# Mutating an antibody Fv against a PRC-barrel domain protein

The target is a PRC-barrel domain-containing protein from Archaea.

Target sequence: MTRKYIIARQLGGKAVITASGEKIGRLDDVVVNEVTGGLVSILVEPEPSAKANMPYPKDERGYCQIPYDRVNAVGEMVVIRDID

Starting antibody, numbered sequentially along each chain: VH: QVQLQQSGPELVRPGVSVKISCKGSGHTSTIYLIHWVRQSHVKSLEWIGVINPALDFINYNQRFKGKATMTVDKSSSTAYLELARLTSEDSAIYYCSRSSFVSPVPLEYWGQGTTLTVSS VL: DIMLTQSPLSLPVSLGDQASISCRSSQGIDEDDGDSYFEWYLQKPGQSPKLLIYKISNRASGVPDRFSGSGSGTDFILKISRVEAEDLGVYYCFQVSDTPITFGGGTKLEIK

This is the structural model for those sequences.
């Protein structure tokens, strides 16, 4: 495996919103590249209203894994591209 | 625009330590990566390591463990590289490189370089 | 460590020529999770390296479309369809697939 995961609890709890401002969930954790420390994906607990429309893989808890290329920013909030 | 300003050239004797700084400006991201790379005539480019201070993430090239120490002062947006027990083999140009945590490019923006000369 | 071997070491050209620079890795470069594993940089005299290509074939912002990258596995190529004076300098390949990050030895693009 050329990539490894690190889950970083310091970022947990941030709101995850779309570029248009819709809250779709809460940041649970991040997966980072073990070589570089850059973002690979985020793990998101979806809002109940957003669950059915999420086009992302889900884990056993129903949490979505959103790849880094859909993530615009990670700051006070996490901003992702609008969902089609 | 992201700009990285490194500290000036260093001329030192073998056996001492040096600390090189890399100050960033013009960026909008609070979560970022800093890489350190050196360039010498003999070995060309060598990666020293990467630090993500927001995640307490550090990955050193094994060849530089014990030689190099990377730190970041978040309040001043300044990264530091400390090099210990210098020898002539450590003479090189040292670069910092910065990217956003979400960037697909890990070595996106580069400082101007800091020349280190270790001579007896 | 993954070793990167560039060829040629020196590439003399006339302005307007095509140029092709090769980089071979000692092991396969994986494209996992869409992250960038292979990059090309240009270093002009007295300057730091400047990104040209990331993730094998994506041009960085501001890089002319005469630059193209391709390859897979262990064999990677940077092509310049029509060399201009601003293209002269030393080209380096980078791999970011495995620790430590490693670099090719460089290819100097220069005028005949």
């Amino acid at each position: 495996m050329t990539r490894k995961y690190i889950i970083a609890r310091q970022l947990g709890g941030k709101a995850v919103i779309t570029a248009s401002g819709e809250k779709i969930g809460r940041l649970d954790d991040v997966v980072v590249n073990e070589v570089t420390g850059g973002l690979v994906s985020i793990l998101v607990e979806p809002e109940p209203s957003a669950k059915a429309n999420m086009p992302y893989p889900k884990d056993e808890r129903g949490y979505c894994q959103i790849p880094y290329d859909r993530v615009n920013a990670v700051g006070e909030m996490v901003v992702i591209r609008d969902i089609d | 625009q992201v700009q990285l300003q490194q500290s000036g050239p260093e001329l030192v004797r073998p056996g001492v330590s040096v600390k090189i700084s890399c100050k960033g400006s013009g960026h909008t991201s609070t979560i970022y990566l800093i890489h350190w790379v050196r360039q010498s005539h003999v070995k060309s480019l060598e990666w020293i390591g990467v630090i993500n201070p927001a995640l307490d993430f550090i990955n050193y090239n094994q060849r530089f463990k014990g030689k190099a120490t990377m730190t970041v002062d978040k309040s001043s947006s300044t990264a530091y590289l400390e090099l210990a027990r210098l020898t002539s083999e450590d003479s090189a140009i040292y670069y910092c490189s910065r990217s956003s945590f979400v960037s697909p490019v890990p070595l996106e923006y580069w400082g101007q370089g800091t020349t280190l000369t270790v001579s007896s | 460590d993954i070793m990167l071997t560039q060829s040629p070491l020196s590439l003399p050209v006339s302005l307007g020529d095509q140029a092709s620079i090769s980089c071979r890795s000692s092991q396969g470069i994986d494209e996992d999770d869409g992250d960038s594993y292979f990059e090309w940089y240009l270093q002009k005299p007295g300057q730091s390296p400047k990104l040209l290509i990331y993730k094998i074939s994506n041009r960085a912002s501001g890089v002319p479309d005469r630059f193209s990258g391709s390859g897979s596995g262990t064999d990677f190529i940077l092509k310049i369809s029509r060399v201009e004076a601003e293209d002269l300098g030393v080209y380096y390949c980078f791999q970011v697939s495995d620790t430590p990050i490693t670099f090719g030895g460089g290819t100097k693009l220069e005028i005949k």

The structures and the effects of every mutation were computed from modelled interfaces, not measured in an experiment, so whether any of these antibodies really binds is unknown.

## Heavy-chain phenylalanine 57 to glutamine and phenylalanine 101 to tyrosine

This mutant changed two aromatic residues, one in CDR-H2 and one in CDR-H3. It was predicted to bind far worse than the parent sequence, which was kept. Heavy-chain Phe57 had lain against target Ile6, Glu34, Thr36 and Gly37, while heavy-chain Phe101 had covered target Val32, Gly38, Leu39 and Val74. Neither replacement could be placed reliably. Adding polar groups at two largely hydrophobic contacts may have been the problem, but the pair cannot be separated.

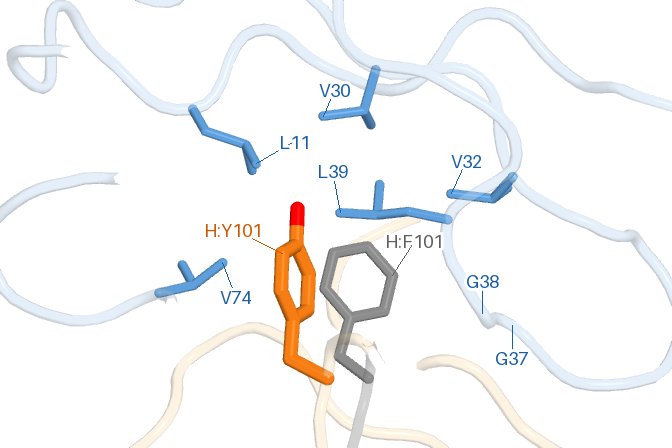
Heavy-chain phenylalanine 101 to tyrosine, with the old side chain in gray, the new one in orange and target residues including Val32, Leu39 and Val74 in blue. Each close-up shows one of several predicted models, with close polar atoms joined by dashes; only those that persist from model to model count as bonds in the text.

## Heavy-chain isoleucine 31 to lysine, leucine 33 to serine and phenylalanine 57 to tryptophan

Two mutations in CDR-H1 were joined here by one in CDR-H2. The mutant was predicted to bind worse, and the parent sequence stayed in place. Lys31 exchanged hydrophobic contact with target Leu11 and Val74 for a hydrogen bond to the backbone of target Val71. Ser33 bonded to the backbone of target Thr36 and Gly37 but no longer covered Gly38. Trp57 still met target Ile6, Glu34 and Gly37, and reached Val32. The whole pose shifted, bringing light-chain Asp98 close to target Glu34, where their like charges may have repelled each other.

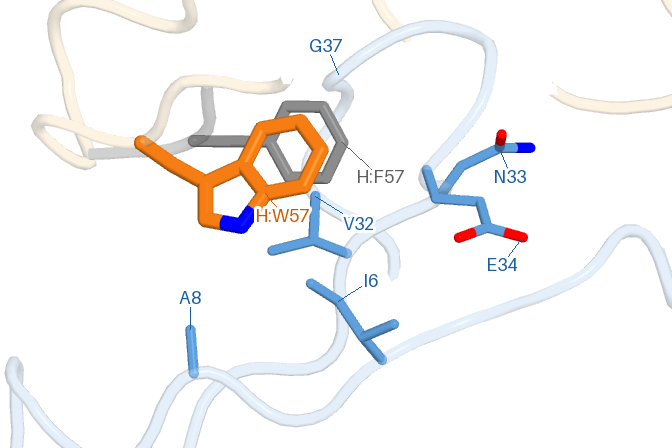
Heavy-chain phenylalanine 57 to tryptophan near target Ile6, Val32, Glu34 and Gly37, with the old binder laid onto the new pose.

## Heavy-chain phenylalanine 57 to leucine and light-chain aspartate 32 to histidine

The next mutant paired a CDR-H2 mutation with one in CDR-L1. It was predicted to bind far worse and was dropped. Heavy-chain Phe57 had its broad contact with the target to lose, whereas light-chain Asp32 had only grazed target Thr2. Neither new side chain settled into a dependable position. Because leucine is also hydrophobic, greasiness alone was apparently not enough at position 57, if that was the mutation responsible.

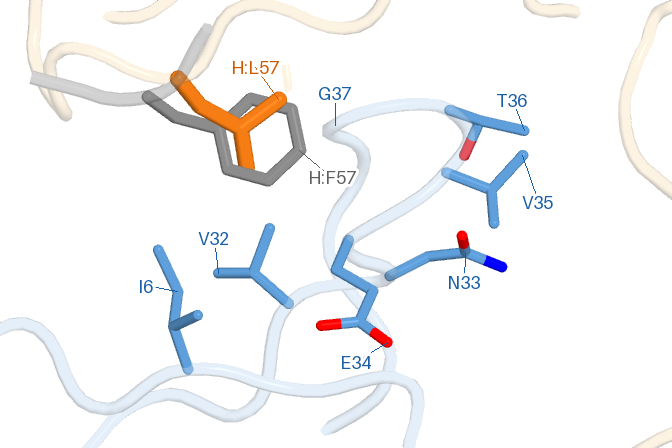
Heavy-chain phenylalanine 57 to leucine, shown with target residues including Ile6, Val32, Glu34 and Gly37.

## Heavy-chain leucine 33 to phenylalanine

This was a single mutation in CDR-H1. The mutant was predicted to bind far worse, leaving the parent sequence unchanged. Heavy-chain Leu33 had rested on target Gly37 and Gly38; Phe33 had no trustworthy placement. The larger ring may have been too bulky for the space leucine had filled.

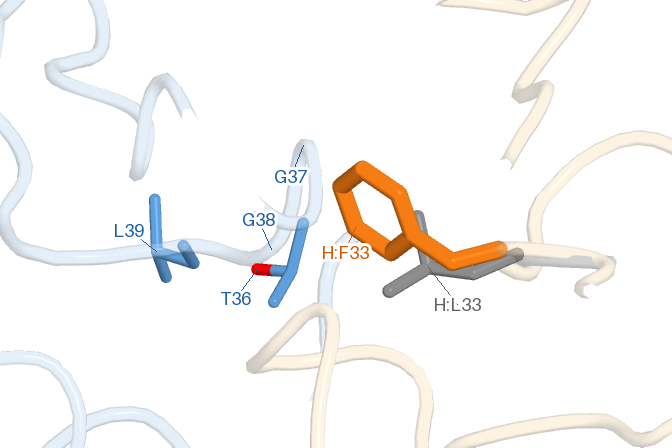
Heavy-chain leucine 33 to phenylalanine near target Thr36, Gly37, Gly38 and Leu39, with the mutant laid onto the earlier pose.

## Heavy-chain proline 104 to isoleucine and light-chain serine 36 to leucine

One mutation fell in CDR-H3, the other in CDR-L1. Together they were predicted to make binding far worse, and neither was carried forward. The original residues had done little at the interface: heavy-chain Pro104 brushed target Tyr68, and light-chain Ser36 had no lasting target contact. The new side chains could not be positioned with confidence. The lost contacts are too slight to explain so large a drop.

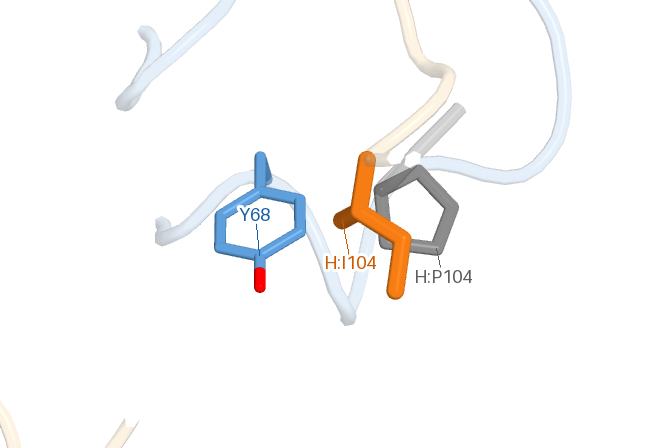
Heavy-chain proline 104 to isoleucine beside target Tyr68.

## Heavy-chain phenylalanine 57 to leucine

Here the CDR-H2 mutation was made alone. The mutant was again predicted to bind far worse, and the parent sequence remained. Leu57 had no reliable position against the surface that Phe57 had covered. This isolates the leucine: it was damaging without any light-chain change. The two side chains differ in shape as well as size, and either difference may matter.

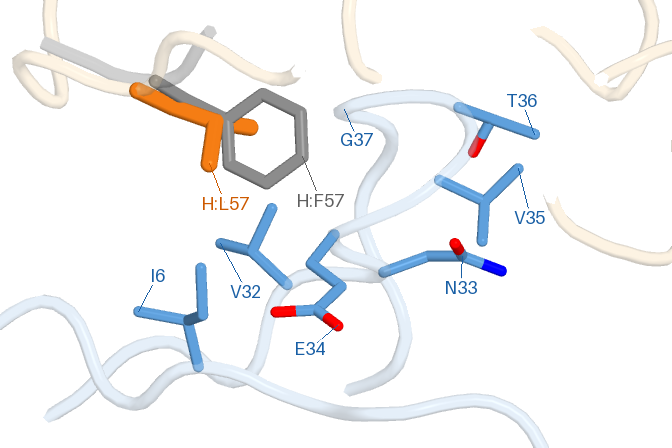
Heavy-chain phenylalanine 57 to leucine on its own, with target residues including Ile6, Val32, Glu34 and Gly37.

## Heavy-chain asparagine 52 to tryptophan and light-chain aspartate 98 to threonine

This mutant altered CDR-H2 and CDR-L3. It was predicted to bind far worse, so both mutations were discarded. The side chain of heavy-chain Asn52 had formed a hydrogen bond to the backbone of target Gly37, while light-chain Asp98 had made only slight contact with target Val35. Neither replacement had a clear placement. Tryptophan is much bulkier than asparagine and may not have fitted, though the pairing leaves the cause open.

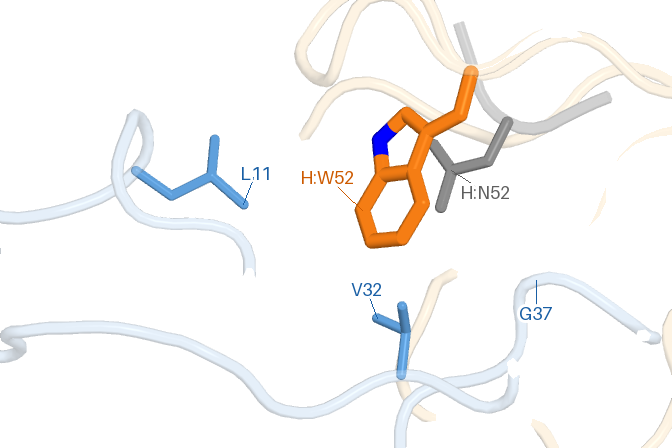
Heavy-chain asparagine 52 to tryptophan near target Leu11, Val32 and Gly37.

## Heavy-chain proline 104 to glutamate

Position 104 in CDR-H3 was mutated alone. The mutant was predicted to bind far worse, and the parent sequence was retained. Glu104 actually lay more firmly against target Tyr68 than Pro104 had, so contact there does not explain the loss. Losing proline's rigidity in the loop is one possible reason.

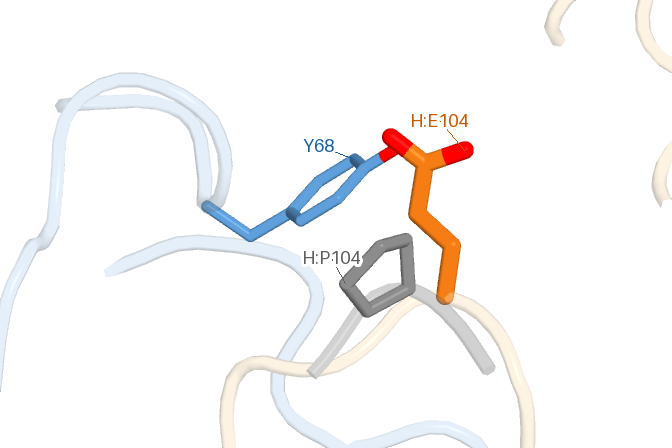
Heavy-chain proline 104 to glutamate beside target Tyr68.

## Light-chain threonine 99 to serine

This single mutation in CDR-L3 removed one methyl group. The mutant was predicted to bind better and became the new parent sequence. Ser99 kept the contact with target Val35 that Thr99 had made. The recorded contact therefore does not show where the gain came from, though the smaller side chain may have allowed a closer fit.

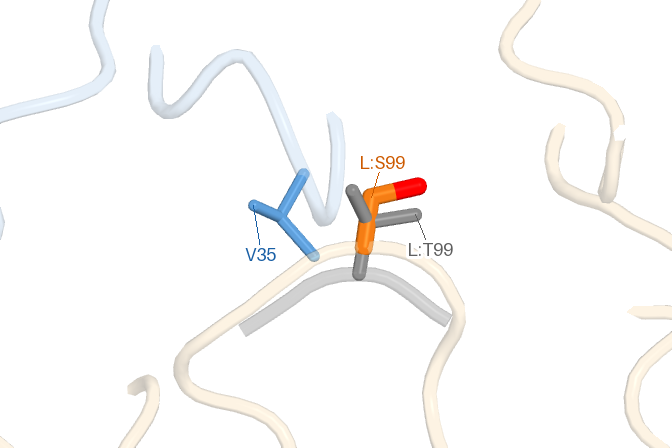
Light-chain threonine 99 to serine beside target Val35.

## Heavy-chain histidine 35 to leucine and light-chain serine 99 to leucine

From the new parent sequence, this mutant changed CDR-H1 and CDR-L3. It was predicted to bind far worse, and Ser99 was kept. Heavy-chain His35 had lightly touched target Thr36, and light-chain Ser99 had rested on target Val35. Neither leucine could be placed securely. Leucine's bulk at light-chain position 99 may have been unwelcome, but heavy-chain position 35 changed too.

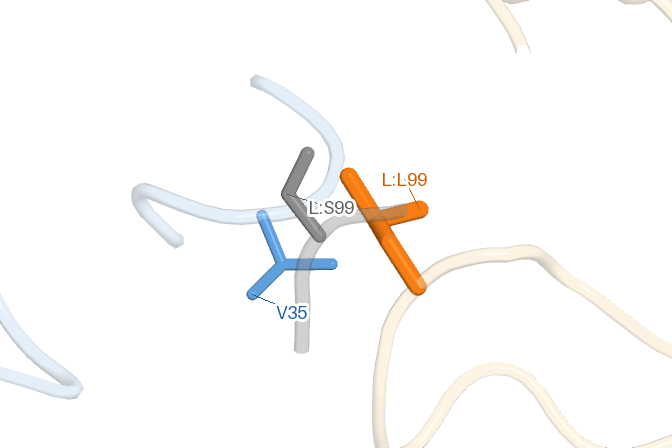
Light-chain serine 99 to leucine beside target Val35.

## Light-chain serine 99 to aspartate and isoleucine 101 to valine

Both mutations lay in CDR-L3. The mutant was predicted to bind about as well as the parent sequence, which was kept. Asp99 still lay against target Val35, but Val101 touched that residue less than Ile101 had. Light-chain Val96 gained contact with target Thr36 while heavy-chain Pro106 lost its own. These small gains and losses may simply have offset one another.

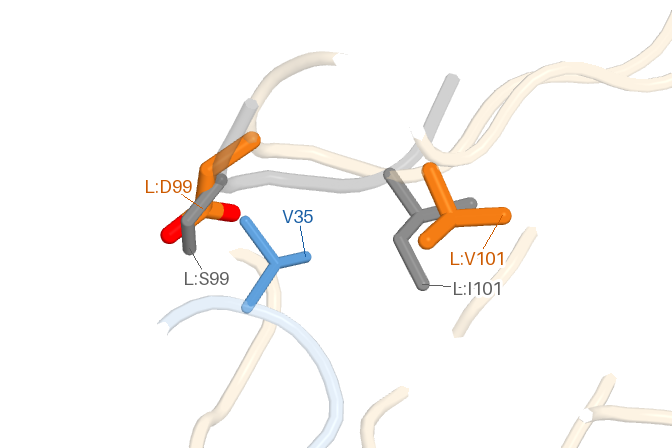
Light-chain serine 99 to aspartate and isoleucine 101 to valine around target Val35.

## Heavy-chain leucine 55 to valine and phenylalanine 57 to isoleucine, with light-chain serine 97 to isoleucine

Two CDR-H2 mutations were combined with one in CDR-L3. The mutant was predicted to bind better, and all three mutations were carried forward. Val55 held on to target Ala8 and Leu11 and gained Val32, giving up contact with Gln10 and a hydrogen bond from its own backbone to that residue. Ile57 covered target Ile6 and Val32, a smaller patch than Phe57 had. Light-chain Ile97 moved from grazing target Val35 to lying against target Arg3. Elsewhere, heavy-chain His35 bonded to the backbone of target Thr36. Closer hydrophobic matching is a plausible reason, but no single mutation can take the credit.

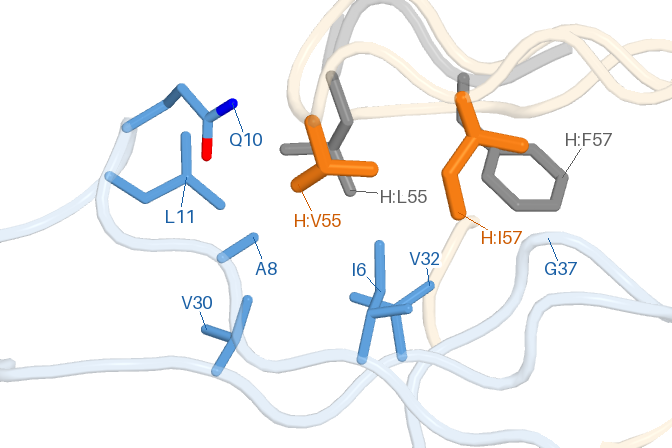
Heavy-chain leucine 55 to valine and phenylalanine 57 to isoleucine, with target residues including Ile6, Ala8, Leu11 and Val32.

## Heavy-chain leucine 33 to isoleucine

This single CDR-H1 mutation rearranged a side chain without changing its number of atoms. The mutant was predicted to bind far worse, so Leu33 stayed. Ile33 kept the contact with target Gly37, but neighboring heavy-chain Ile31 lost a backbone-to-backbone hydrogen bond with target Val74. Isoleucine's different branching may have disturbed the loop.

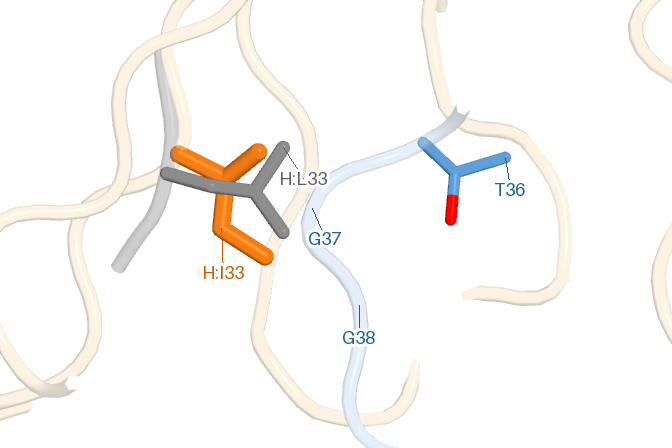
Heavy-chain leucine 33 to isoleucine near target Thr36, Gly37 and Gly38.

## Heavy-chain phenylalanine 101 to isoleucine and valine 102 to isoleucine, with light-chain isoleucine 97 to aspartate

Two adjacent CDR-H3 residues and one in CDR-L3 were changed. The mutant was predicted to bind far worse, and the parent sequence was kept. Ile101 retained target Gly38, Leu39 and Val74 but lost Val32. Ile102 still met target Val71, trading Ala73 for Asn72. Light-chain Asp97 formed a salt bridge with target Arg3, which evidently did not rescue the mutant. Heavy-chain Asn52 also lost its bond to target Gly37. The missing aromatic ring at position 101 may have contributed.

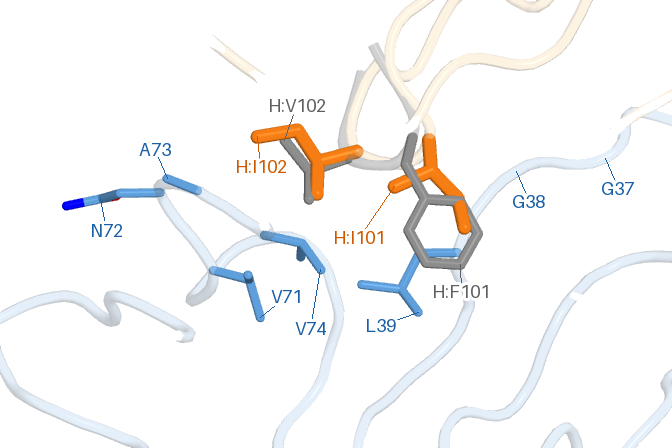
Heavy-chain phenylalanine 101 to isoleucine and valine 102 to isoleucine, with target residues including Leu39, Val71, Asn72 and Val74.

## Heavy-chain valine 50 to aspartate, alanine 54 to arginine and proline 106 to leucine

This mutant altered two CDR-H2 residues and one in CDR-H3. It was predicted to bind far worse, and none of the mutations was kept. Heavy-chain Val50 had made light contact around target Glu34 to Gly37, Ala54 had skimmed target Gln10 and Leu11, and Pro106 had lain against target Thr36. None of the new side chains had a dependable position. Aspartate near target Glu34 may have introduced repulsion, though three changes together prevent a firm conclusion.

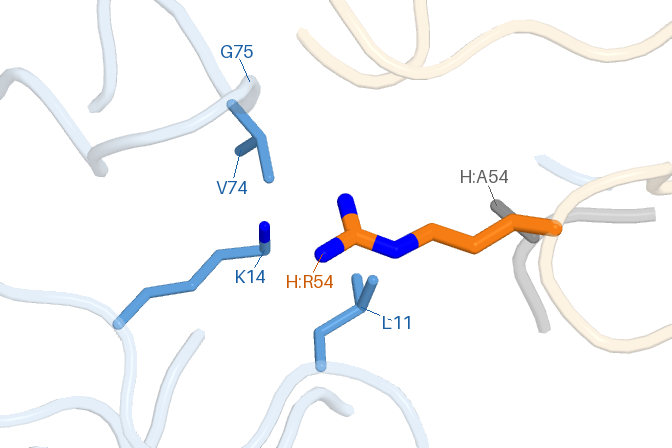
Heavy-chain alanine 54 to arginine near target Leu11, Lys14, Val74 and Gly75, with the mutant laid onto the earlier pose.

## Heavy-chain serine 29 to aspartate and aspartate 56 to tryptophan, with light-chain serine 99 to leucine

The mutations here fell in CDR-H1, CDR-H2 and CDR-L3. The mutant was predicted to bind far worse, and the parent sequence survived. Heavy-chain Ser29 had lightly touched target Val74, Gly75 and Glu76; Asp56 had hydrogen-bonded with target Gln10; light-chain Ser99 had rested on target Val35. No replacement was placed convincingly. Losing the polar partner for Gln10 may have hurt, but its share is unknown.

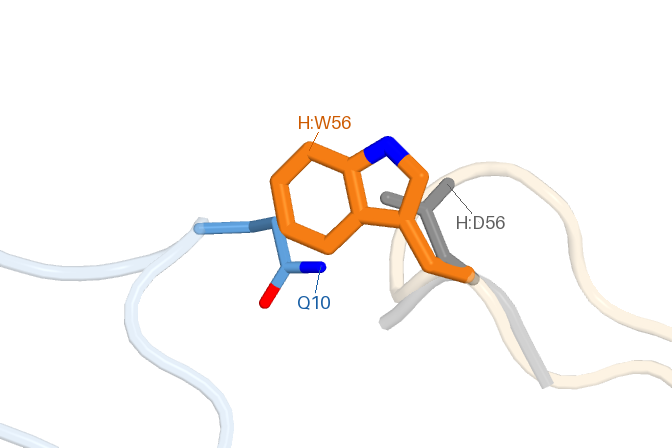
Heavy-chain aspartate 56 to tryptophan beside target Gln10, with the mutant laid onto the earlier pose.

## Heavy-chain threonine 30 to methionine, with light-chain aspartate 33 to glutamine and tyrosine 37 to leucine

One CDR-H1 mutation accompanied two in CDR-L1. The mutant was predicted to bind far worse and was set aside. Met30 lay against target Ala73 but gave up the side-chain hydrogen bond that Thr30 had made to the backbone of target Val74. Light-chain Asp33 had formed a salt bridge with target Arg3; uncharged Gln33 made no lasting contact. Light-chain Tyr37 and its replacement Leu37 both touched the target only faintly. Loss of the charge pairing is a likely contributor, not an isolated cause.

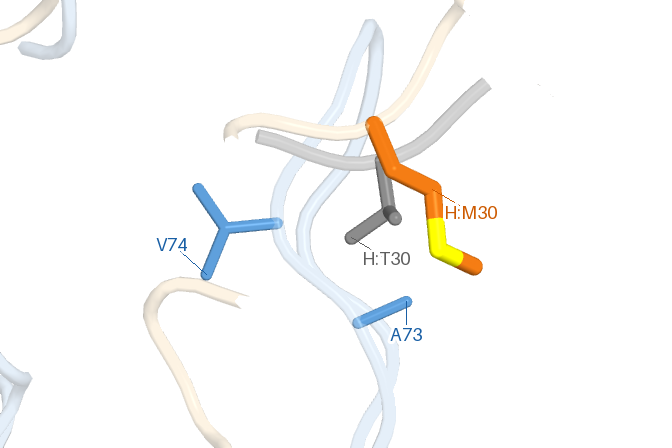
Heavy-chain threonine 30 to methionine near target Ala73 and Val74.

## Heavy-chain proline 106 to glutamate and light-chain lysine 55 to arginine

This mutant changed CDR-H3 and CDR-L2. It was predicted to bind better, and both mutations were carried forward. Glu106 left the contact with target Thr36 that Pro106 had made, and had no steady target contact of its own. Light-chain Arg55, still positively charged, preserved the hydrogen bond to target Tyr68. Heavy-chain Ile57 gained contact with target Glu34, and Asn59 moved its hydrogen bond from the backbone of Glu34 to that of Val35. These shifts may have outweighed the loss of His35's contacts with target Thr36, but the two mutations were not tested apart.

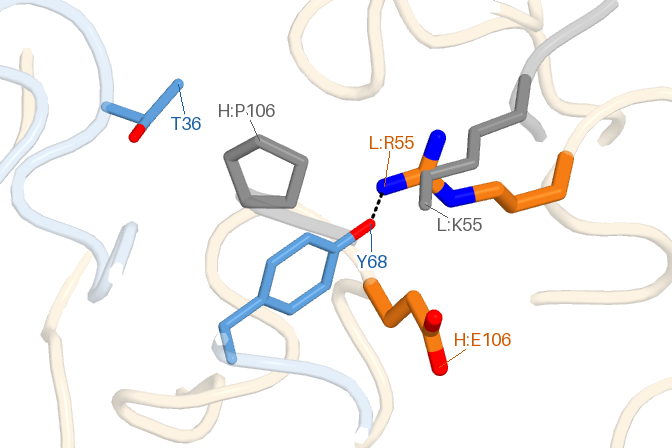
Heavy-chain proline 106 to glutamate and light-chain lysine 55 to arginine, with target Thr36 and Tyr68.

## The best design

The last mutant was the best overall, predicted to bind far better than the starting antibody. It carried heavy-chain Val55, Ile57 and Glu106, and light-chain Arg55, Ile97 and Ser99.

Final antibody: VH: QVQLQQSGPELVRPGVSVKISCKGSGHTSTIYLIHWVRQSHVKSLEWIGVINPAVDIINYNQRFKGKATMTVDKSSSTAYLELARLTSEDSAIYYCSRSSFVSPVELEYWGQGTTLTVSS VL: DIMLTQSPLSLPVSLGDQASISCRSSQGIDEDDGDSYFEWYLQKPGQSPKLLIYRISNRASGVPDRFSGSGSGTDFILKISRVEAEDLGVYYCFQVIDSPITFGGGTKLEIK

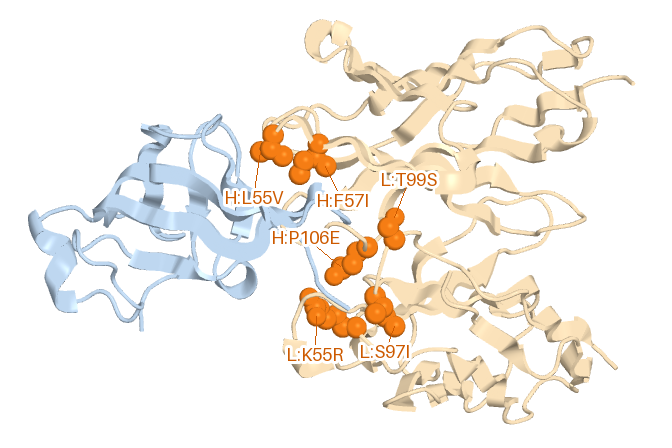
The whole final complex, with the target in pale blue, the binder in pale orange and the side chains that differ from the start as orange spheres.

## What this target wants from a binder

The predictions favored a heavy chain that lays compact hydrophobic side chains over target Ile6, Ala8, Leu11, Val32 and the Gly37 to Leu39 stretch. Position 33 was exacting: leucine stayed, while phenylalanine and isoleucine each failed alone. Position 57 accepted phenylalanine or, in a successful combination, isoleucine, but leucine alone was harmful. Position 55 suited leucine or valine. Phenylalanine 101 is best kept, although its replacements were only tried in company.

Around this patch, polar side chains had defined work: heavy-chain Asn52 and Asn59 bonded to target backbone, and Asp56 to target Gln10. On the light chain, a basic residue at position 55 suited target Tyr68, and a small one at position 99 suited target Val35. Acidic Asp33 paired with target Arg3, yet a new salt bridge from position 97 did not save its mutant.

The predictions advised against replacing heavy-chain Pro104, even where contact increased, and gave reason for caution about large side chains at heavy-chain positions 33 and 52 or light-chain position 99. Glutamate at heavy-chain position 106 was accepted alongside light-chain Arg55. More contact did not reliably mean better predicted binding; fit mattered too.